# Nanobody mutations against a Moraxella diphosphokinase

The nanobody covered a helix, a neighbouring strand and the following loop of Moraxella 2-amino-4-hydroxy-6-hydroxymethyldihydropteridine diphosphokinase, a surface that mixed hydrophobic patches with polar and acidic side chains. Every structure and binding outcome here was computed, and none was measured.

Target sequence: MTDGQVERLVIALGSNHQADTAFACALHKLNELGEIQLSQVVMGRDFTGRSQRVYHNACAYIVLTKSMQYTDIEQLLKQIERDCGRNPAKKCAEYDYEVAMDLDILAVFADDKWQMNPARLPLKSHDLSGVKEVAGFLLA

Starting nanobody: QVQLQESGGGLVQPGGSLRLSCAASGTISGSYFLGWYRQAPGKERELVASILKSGTTYYAESVEGRFTISRDNVKNTLYLQMNSLKPEDTAMYYCRDYNRNSWGQGTQVTVSS

The predicted pose of the binder on its target:
């Protein structure tokens, strides 16, 4: 990713454990960072078999009030994941794998251009509708 | 496009109460995340309160305990009950639909000392 100052970003939000509480916590903290637009929340099962729980997924487009370095955003999102979920959530039994709150950077705007996160390509199917809603220009 | 229309603002004495409403021309009940913002003269717009579709709420520290956000998904309306009003609550109040990326036109609240 970039070494420049990030001004805007698109993230994926995911949860399969107490998702309403996790989303409320994460959205509140993200709302303090800047102005957000949120896609509708979609629900589905994890087709990889890692969990029998229902996933809740959405995407957010965020305009940061104060620009930040990419690595600082990564650390901040990891802290939000911890604050809004439990650390052992990813160590549950194979068929009851909990994801309290996942926040993944899909794209950032820095150096006057949008840059996709190569670690998140190709976009997962459950993120496509959310990206179309809040950042459809990325799919062109 | 969904239009949001605030109402319920006005002039009130310190310690008084007002109830703001936000009605939508479309359905607000389909939106997952809604909020109230305010903007005082010469200041940036600030978050006052937010609410999820489930009813889970968050409040700015300056209004916690005095303001109550609620939503009526049947009537498609967002509310802000404001009690124990102070002069520093004087501002234009806006409703926000984060899913539709839309703002209302605002309703003025003036708390005169």
């Amino acid at each position: 990713m970039t070494d420049g100052q990030v001004e805007r970003l698109v993230i994926a939000l995911g949860s399969n454990h107490q998702a309403d509480t996790a989303f409320a916590c994460a959205l509140h903290k993200l709302n303090e960072l800047g102005e957000i637009q949120l896609s509708q929340v979609v629900m589905g099962r994890d087709f990889t078999g890692r969990s029998q729980r229902v996933y809740h997924n959405a995407c957010a487009y965020i305009v940061l009030t104060k620009s930040m370095q990419y690595t600082d955003i990564e650390q901040l999102l990891k802290q939000i994941e911890r604050d809004c979920g439990r650390n052992p959530a990813k160590k549950c039994a194979e068929y009851d794998y909990e994801v309290a709150m996942d926040l993944d950077i899909l794209a950032v705007f820095a150096d006057d251009k949008w840059q996709m996160n190569p670690a998140r390509l190709p976009l997962k199917s459950h993120d496509l509708s959310g990206v179309k809603e809040v950042a459809g220009f990325l799919l062109a | 496009q969904v239009q949001l229309q605030e109402s319920g603002g006005g002039l009130v004495q310190p310690g008084g109460s007002l109830r703001l409403s936000c009605a939508a021309s479309g359905t607000i009940s389909g939106s997952y995340f809604l909020g109230w913002y305010r903007q005082a003269p010469g200041k940036e717009r600030e978050l006052v309160a937010s609410i999820l579709k489930s009813g889970t709420t968050y409040y700015a520290e300056s209004v916690e305990g005095r303001f109550t956000i609620s939503r009526d998904n049947v009537k498609n309306t967002l509310y802000l009950q404001m009690n124990s009003l102070k002069p520093e609550d004087t501002a234009m109040y806006y409703c926000r639909d984060y899913n539709r990326n839309s703002w209302g036109q605002g309703t003025q609240v003036t708390v005169s000392s």

Residues are numbered sequentially along each chain, with no antibody numbering scheme. All mutations were in the binder, and each mutant was built from and compared with the reference, the best design at that point.

## Y58→V

Binder Y58, in CDR2, lay against target A24, C25 and H28 and hydrogen-bonded to the C25 backbone. Given Y58→V, predicted binding dropped. Valine kept A24 and H28 but lost all contact with C25, probably because it was short and lacked a hydroxyl.

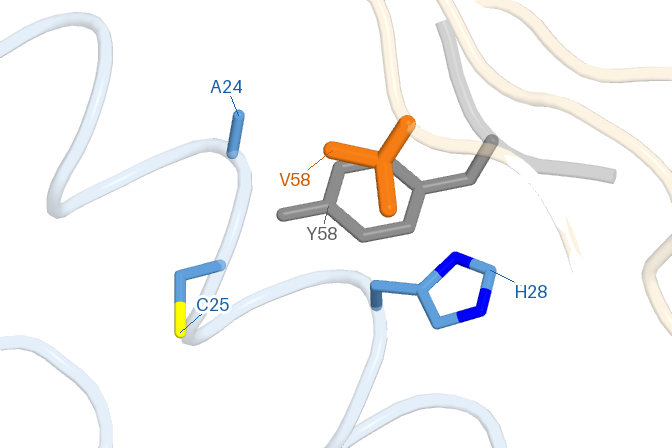
Y58→V beside target A24, C25 and H28, with the old side chain gray, the new one orange and target residues blue. Each close-up shows one of several predicted models, with close polar atoms joined by dashes; the text counts only contacts that most of the models share.

## Y58→K

Lysine replaced the same tyrosine on the target helix. Carrying Y58→K, the binder was predicted to attach less firmly. Lysine reached target A24, C25 and H28 but made no hydrogen bond, suggesting that reach alone was insufficient.

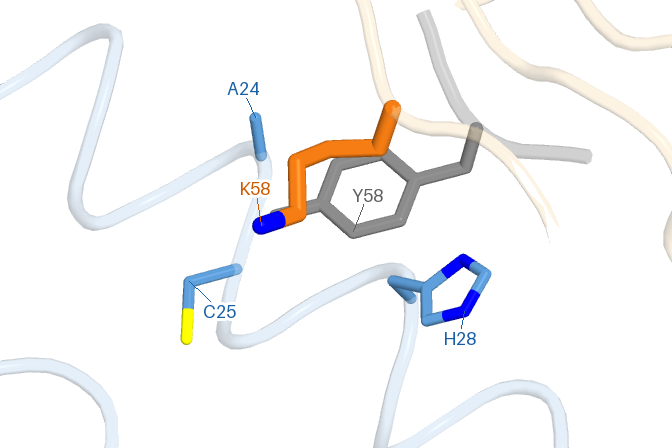
Y58→K beside target A24, C25 and H28.

## Y58→F and Y98→Q

This mutant paired Y58→F with Y98→Q in CDR3. Binder Y98 rested on target N31 and I36, hydrogen-bonded to N31 and paired backbones with L38. With both mutations, the modelled complex was less stable.

F58 kept its packing without the bond to target C25, while Q98 kept its hydrogen bonds without the packing. Binder T56 gained packing on target D20, and binder G30 lost its backbone bond to target Q40. Either mutation could have been responsible.

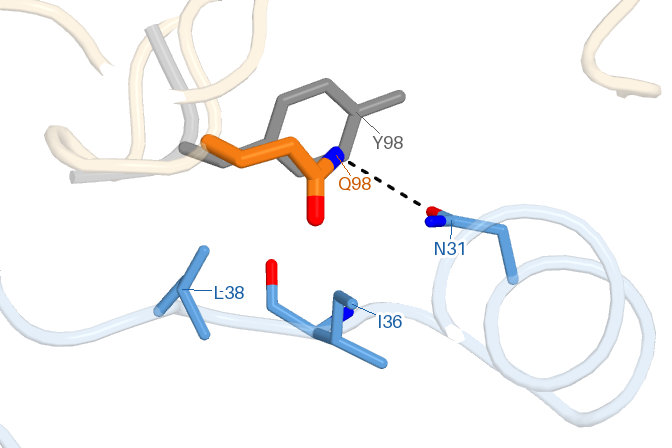
Y98→Q beside target N31, I36 and L38.

## F33→Y

Binder F33, in CDR1, touched target L27 and I36. Predicted binding rose with F33→Y, and this mutant became the reference. Tyrosine stayed on L27, exchanged I36 for L38 and hydrogen-bonded to target N31. Its hydroxyl probably supplied a polar anchor while the ring still covered hydrophobic surface.

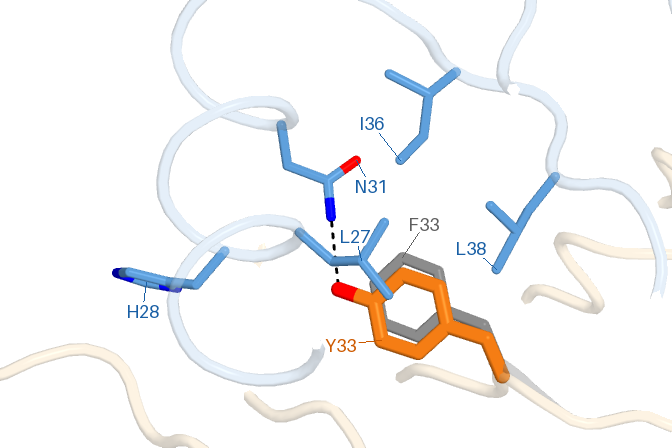
F33→Y beside target L27, H28, N31, I36 and L38.

## Y58→V alongside Y33

In the new reference, binder Y58 touched only target H28. Carrying Y58→V, this binder was expected to attach more firmly, and the mutation was kept. Valine contacted both A24 and H28. The tyrosine no longer had a bond to C25 to lose, which may explain why the same mutation fared differently in this background.

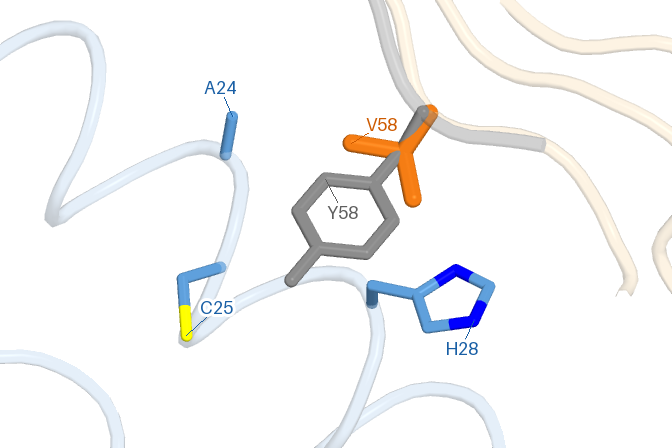
Y58→V in the Y33 background, beside target A24, C25 and H28.

## Y98→F

Binder Y98 now lay on target N31 and I36 and paired backbones with L38, with no hydrogen bond to N31. With Y98→F, the modelled complex was about as stable as before, and the reference stood.

Phenylalanine preserved these contacts, so the hydroxyl seemed dispensable here. Binder Y32 gained a hydrogen bond to target D20, while binder R96 lost its salt bridge to target E35.

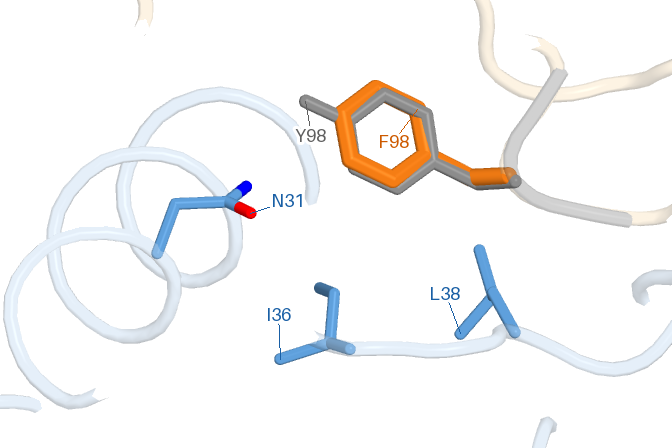
Y98→F beside target N31, I36 and L38.

## S31→Y

Binder S31, in CDR1, only grazed target Q40. Given S31→Y, predicted binding fell sharply. Tyrosine found no lasting contact, and hydrogen bonds disappeared from binder G30, N99 and W103 to target Q40, S39 and E35, respectively. The larger side chain may have disturbed how the loop, and with it the binder, was seated.

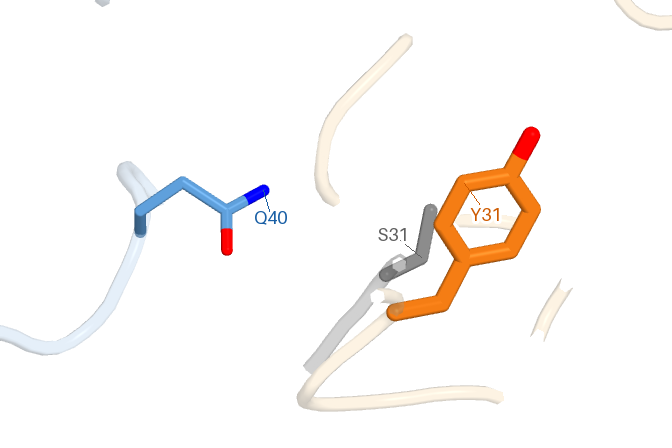
S31→Y beside target Q40.

## S54→K

Binder S54, in CDR2, hydrogen-bonded to target D20. Carrying S54→K, the binder was predicted to hold less firmly. Lysine leaned on D20 without forming a salt bridge, although binder Y32 gained a bond to that aspartate. A short, well-placed hydroxyl apparently suited the site better than a long, flexible cation.

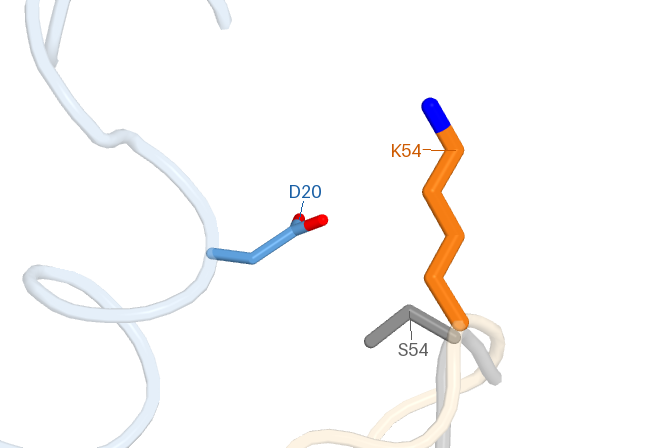
S54→K beside target D20.

## S31→T and N101→H

Binder S31 brushed target Q40, and binder N101, in CDR3, rested on target Q37. With S31→T and N101→H, the modelled complex was far less stable.

Histidine retained Q37, but threonine made no persistent contact and the bond from binder G30 to target Q40 was lost. That echoed S31→Y and hinted that position 31 tolerated little extra bulk, though N101→H could also have contributed.

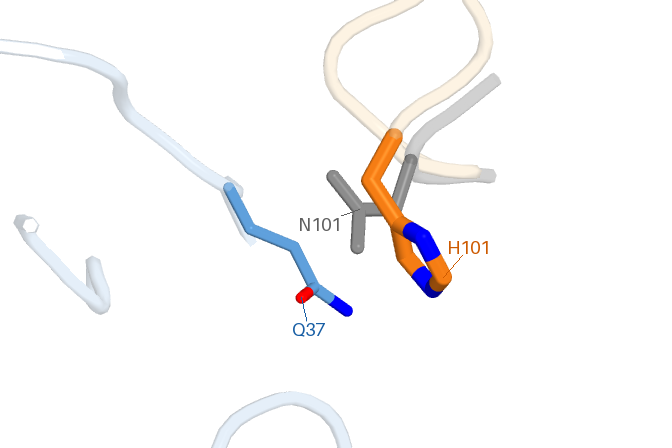
N101→H beside target Q37.

## Y98→N

The ring of binder Y98 covered target N31 and I36. Given Y98→N, predicted binding dropped. Asparagine kept only the backbone pairing with target L38, and a new bond from binder Y32 to target D20 did not compensate. Since phenylalanine had been tolerated, the lost ring packing was the likely cause.

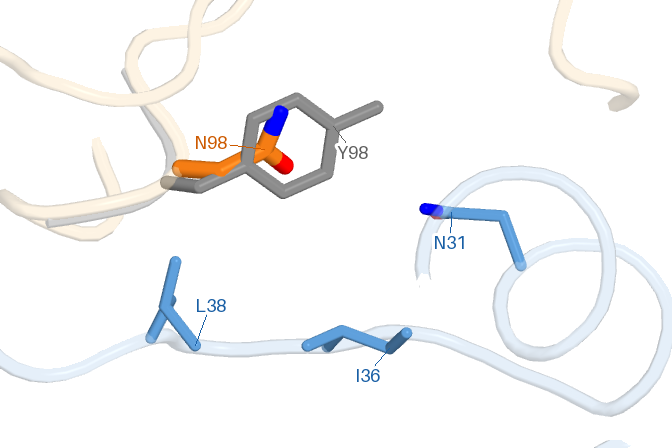
Y98→N beside target N31, I36 and L38.

## T56→K and Y98→M

Binder T56, in CDR2, hydrogen-bonded to target D20, while Y98 covered target N31 and I36. Carrying T56→K and Y98→M, the binder was expected to attach much less firmly.

Lysine left D20 for target T21 and A24. Methionine lay along target I36, Q37 and L38, keeping the backbone pairing but leaving N31. Binder R96 and W103 both lost their bonds to target E35. These losses plausibly mattered, but neither mutation was tested alone.

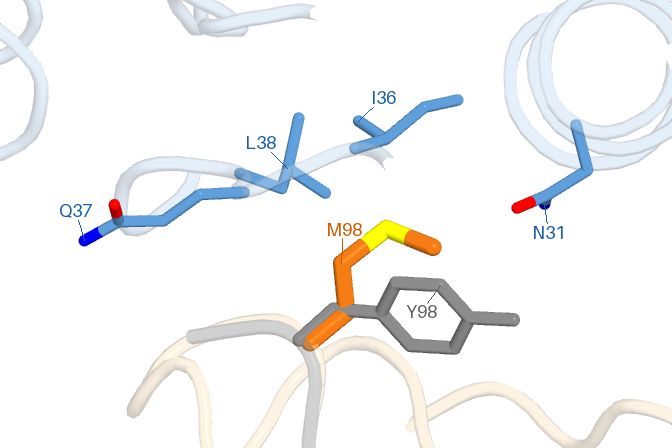
Y98→M beside target N31, I36, Q37 and L38.

## Y59→F

Binder Y59, in CDR2, had only marginal contact with target H28. With Y59→F, the complex was predicted to be about as stable, so the reference was unchanged. Phenylalanine was equally peripheral, suggesting that the hydroxyl did little at the interface.

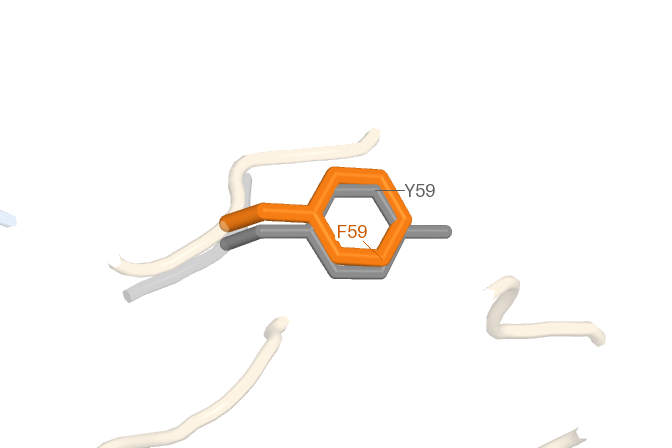
Y59→F, with no target residue close enough to be drawn.

## Y33→I and Y59→F

Binder Y33 sat on target L27 and L38 and hydrogen-bonded to N31, while Y59 skimmed target H28. Given Y33→I and Y59→F, predicted binding dropped steeply.

The mutant could not be placed reliably on the target, so its contacts were unknown. Because Y59→F alone had been neutral, the likely cause was isoleucine, which offered neither ring nor hydroxyl.

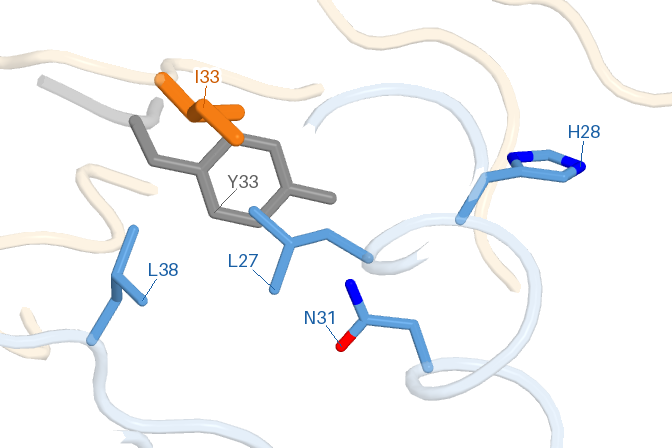
Y33→I with target L27, H28, N31 and L38.

## R96→N

Binder R96, in CDR3, formed a salt bridge with target E35 and a hydrogen bond to the target I36 backbone. Carrying R96→N, the binder was predicted to attach far less firmly.

Asparagine made no stable contact, and binder G30 and W103 lost their bonds to target Q40 and E35. Arginine's reach probably mattered along with its charge, since Y98→F had lost the salt bridge without a net penalty.

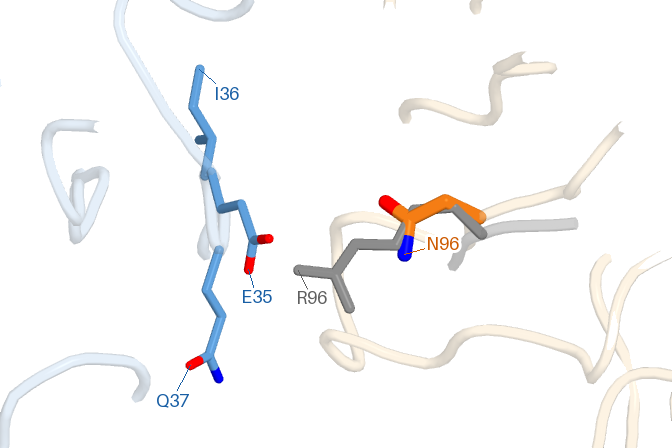
R96→N beside target E35, I36 and Q37.

## L52→V and T56→V

In CDR2, binder L52 touched target D20 and A24, and T56 hydrogen-bonded to D20. With L52→V and T56→V, the modelled complex was more stable, and this mutant became the reference.

Both valines packed against D20 and A24. Binder Y32 gave up target L38 and hydrogen-bonded to D20, while binder S54 added packing on D20. Compact side chains may have fitted the helix more closely, with Y32 replacing threonine's bond, but the credit could not be divided between the mutations.

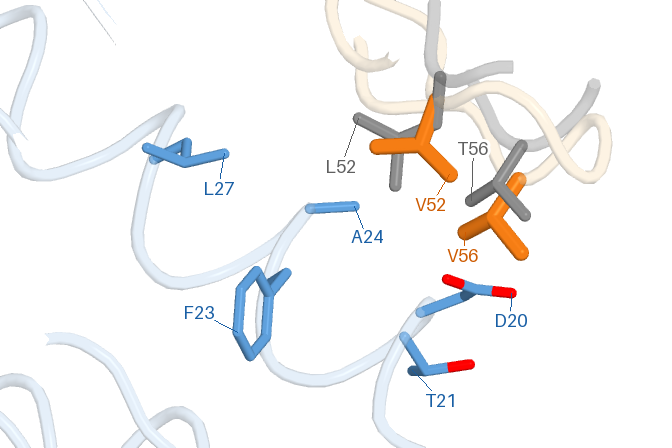
L52→V and T56→V beside target D20, T21, F23, A24 and L27.

## Y33→Q and Y98→F

Both binder tyrosines now hydrogen-bonded to target N31. Y33 also touched target L27 and L38, and Y98 touched N31 and I36. Given Y33→Q and Y98→F, predicted binding fell markedly.

Glutamine kept only L27, phenylalanine left I36 but kept its backbone pairing with L38, and neither bonded to N31. Binder Y32 regained target L38. Y33→Q was the likelier cause, although Y98→F had been neutral only in a reference where Y98 lacked the N31 bond.

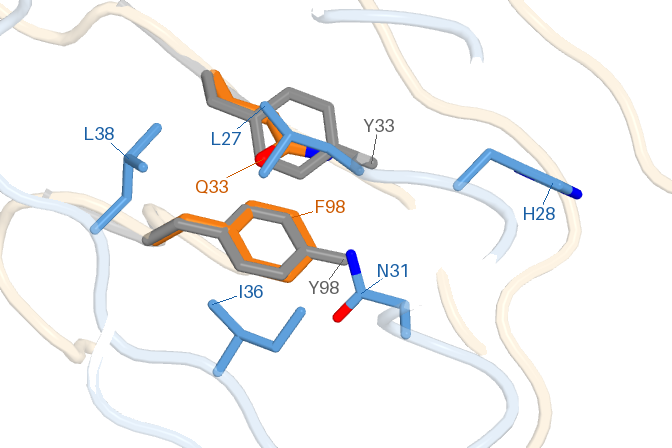
Y33→Q and Y98→F beside target L27, H28, N31, I36 and L38.

## The final design

The best design carried F33→Y, L52→V, T56→V and Y58→V. It was predicted to bind far better than the starting nanobody, with a confidently modelled interface.

Final nanobody: QVQLQESGGGLVQPGGSLRLSCAASGTISGSYYLGWYRQAPGKERELVASIVKSGVTVYAESVEGRFTISRDNVKNTLYLQMNSLKPEDTAMYYCRDYNRNSWGQGTQVTVSS

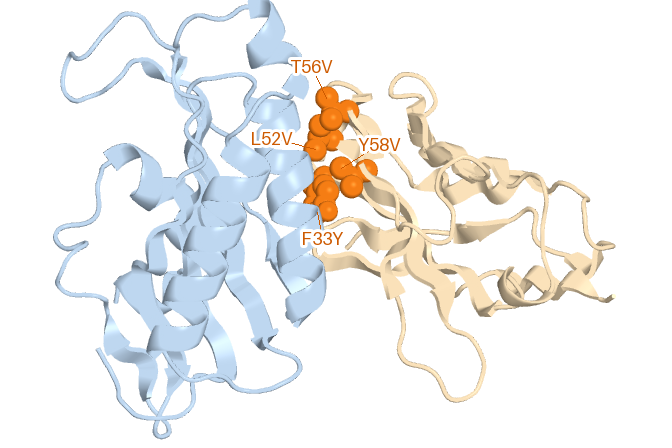
The final complex, with the target pale blue, the binder pale orange and side chains that differ from the start as orange spheres.

## What this target wants from a binder

The predictions favored aromatic rings around target L27, N31, I36 and L38: tyrosine at binder position 33, bonding to N31, and tyrosine at 98, where phenylalanine also served in one background. Along the strand and loop, they favored keeping binder R96 against target E35 and I36, and preserving the bonds from binder W103 to target E35 and from binder G30 to target Q40.

Over target D20, A24 and H28, the preferred arrangement was compact: valines at binder 52 and 56, tested only together, valine at 58 once Y33 was present, and S54 bonding to D20.

The models argued against enlarging binder S31, shortening R96 or removing the ring at 33 or 98. No mutant that introduced lysine into CDR2 improved predicted binding, even beside the acidic target D20.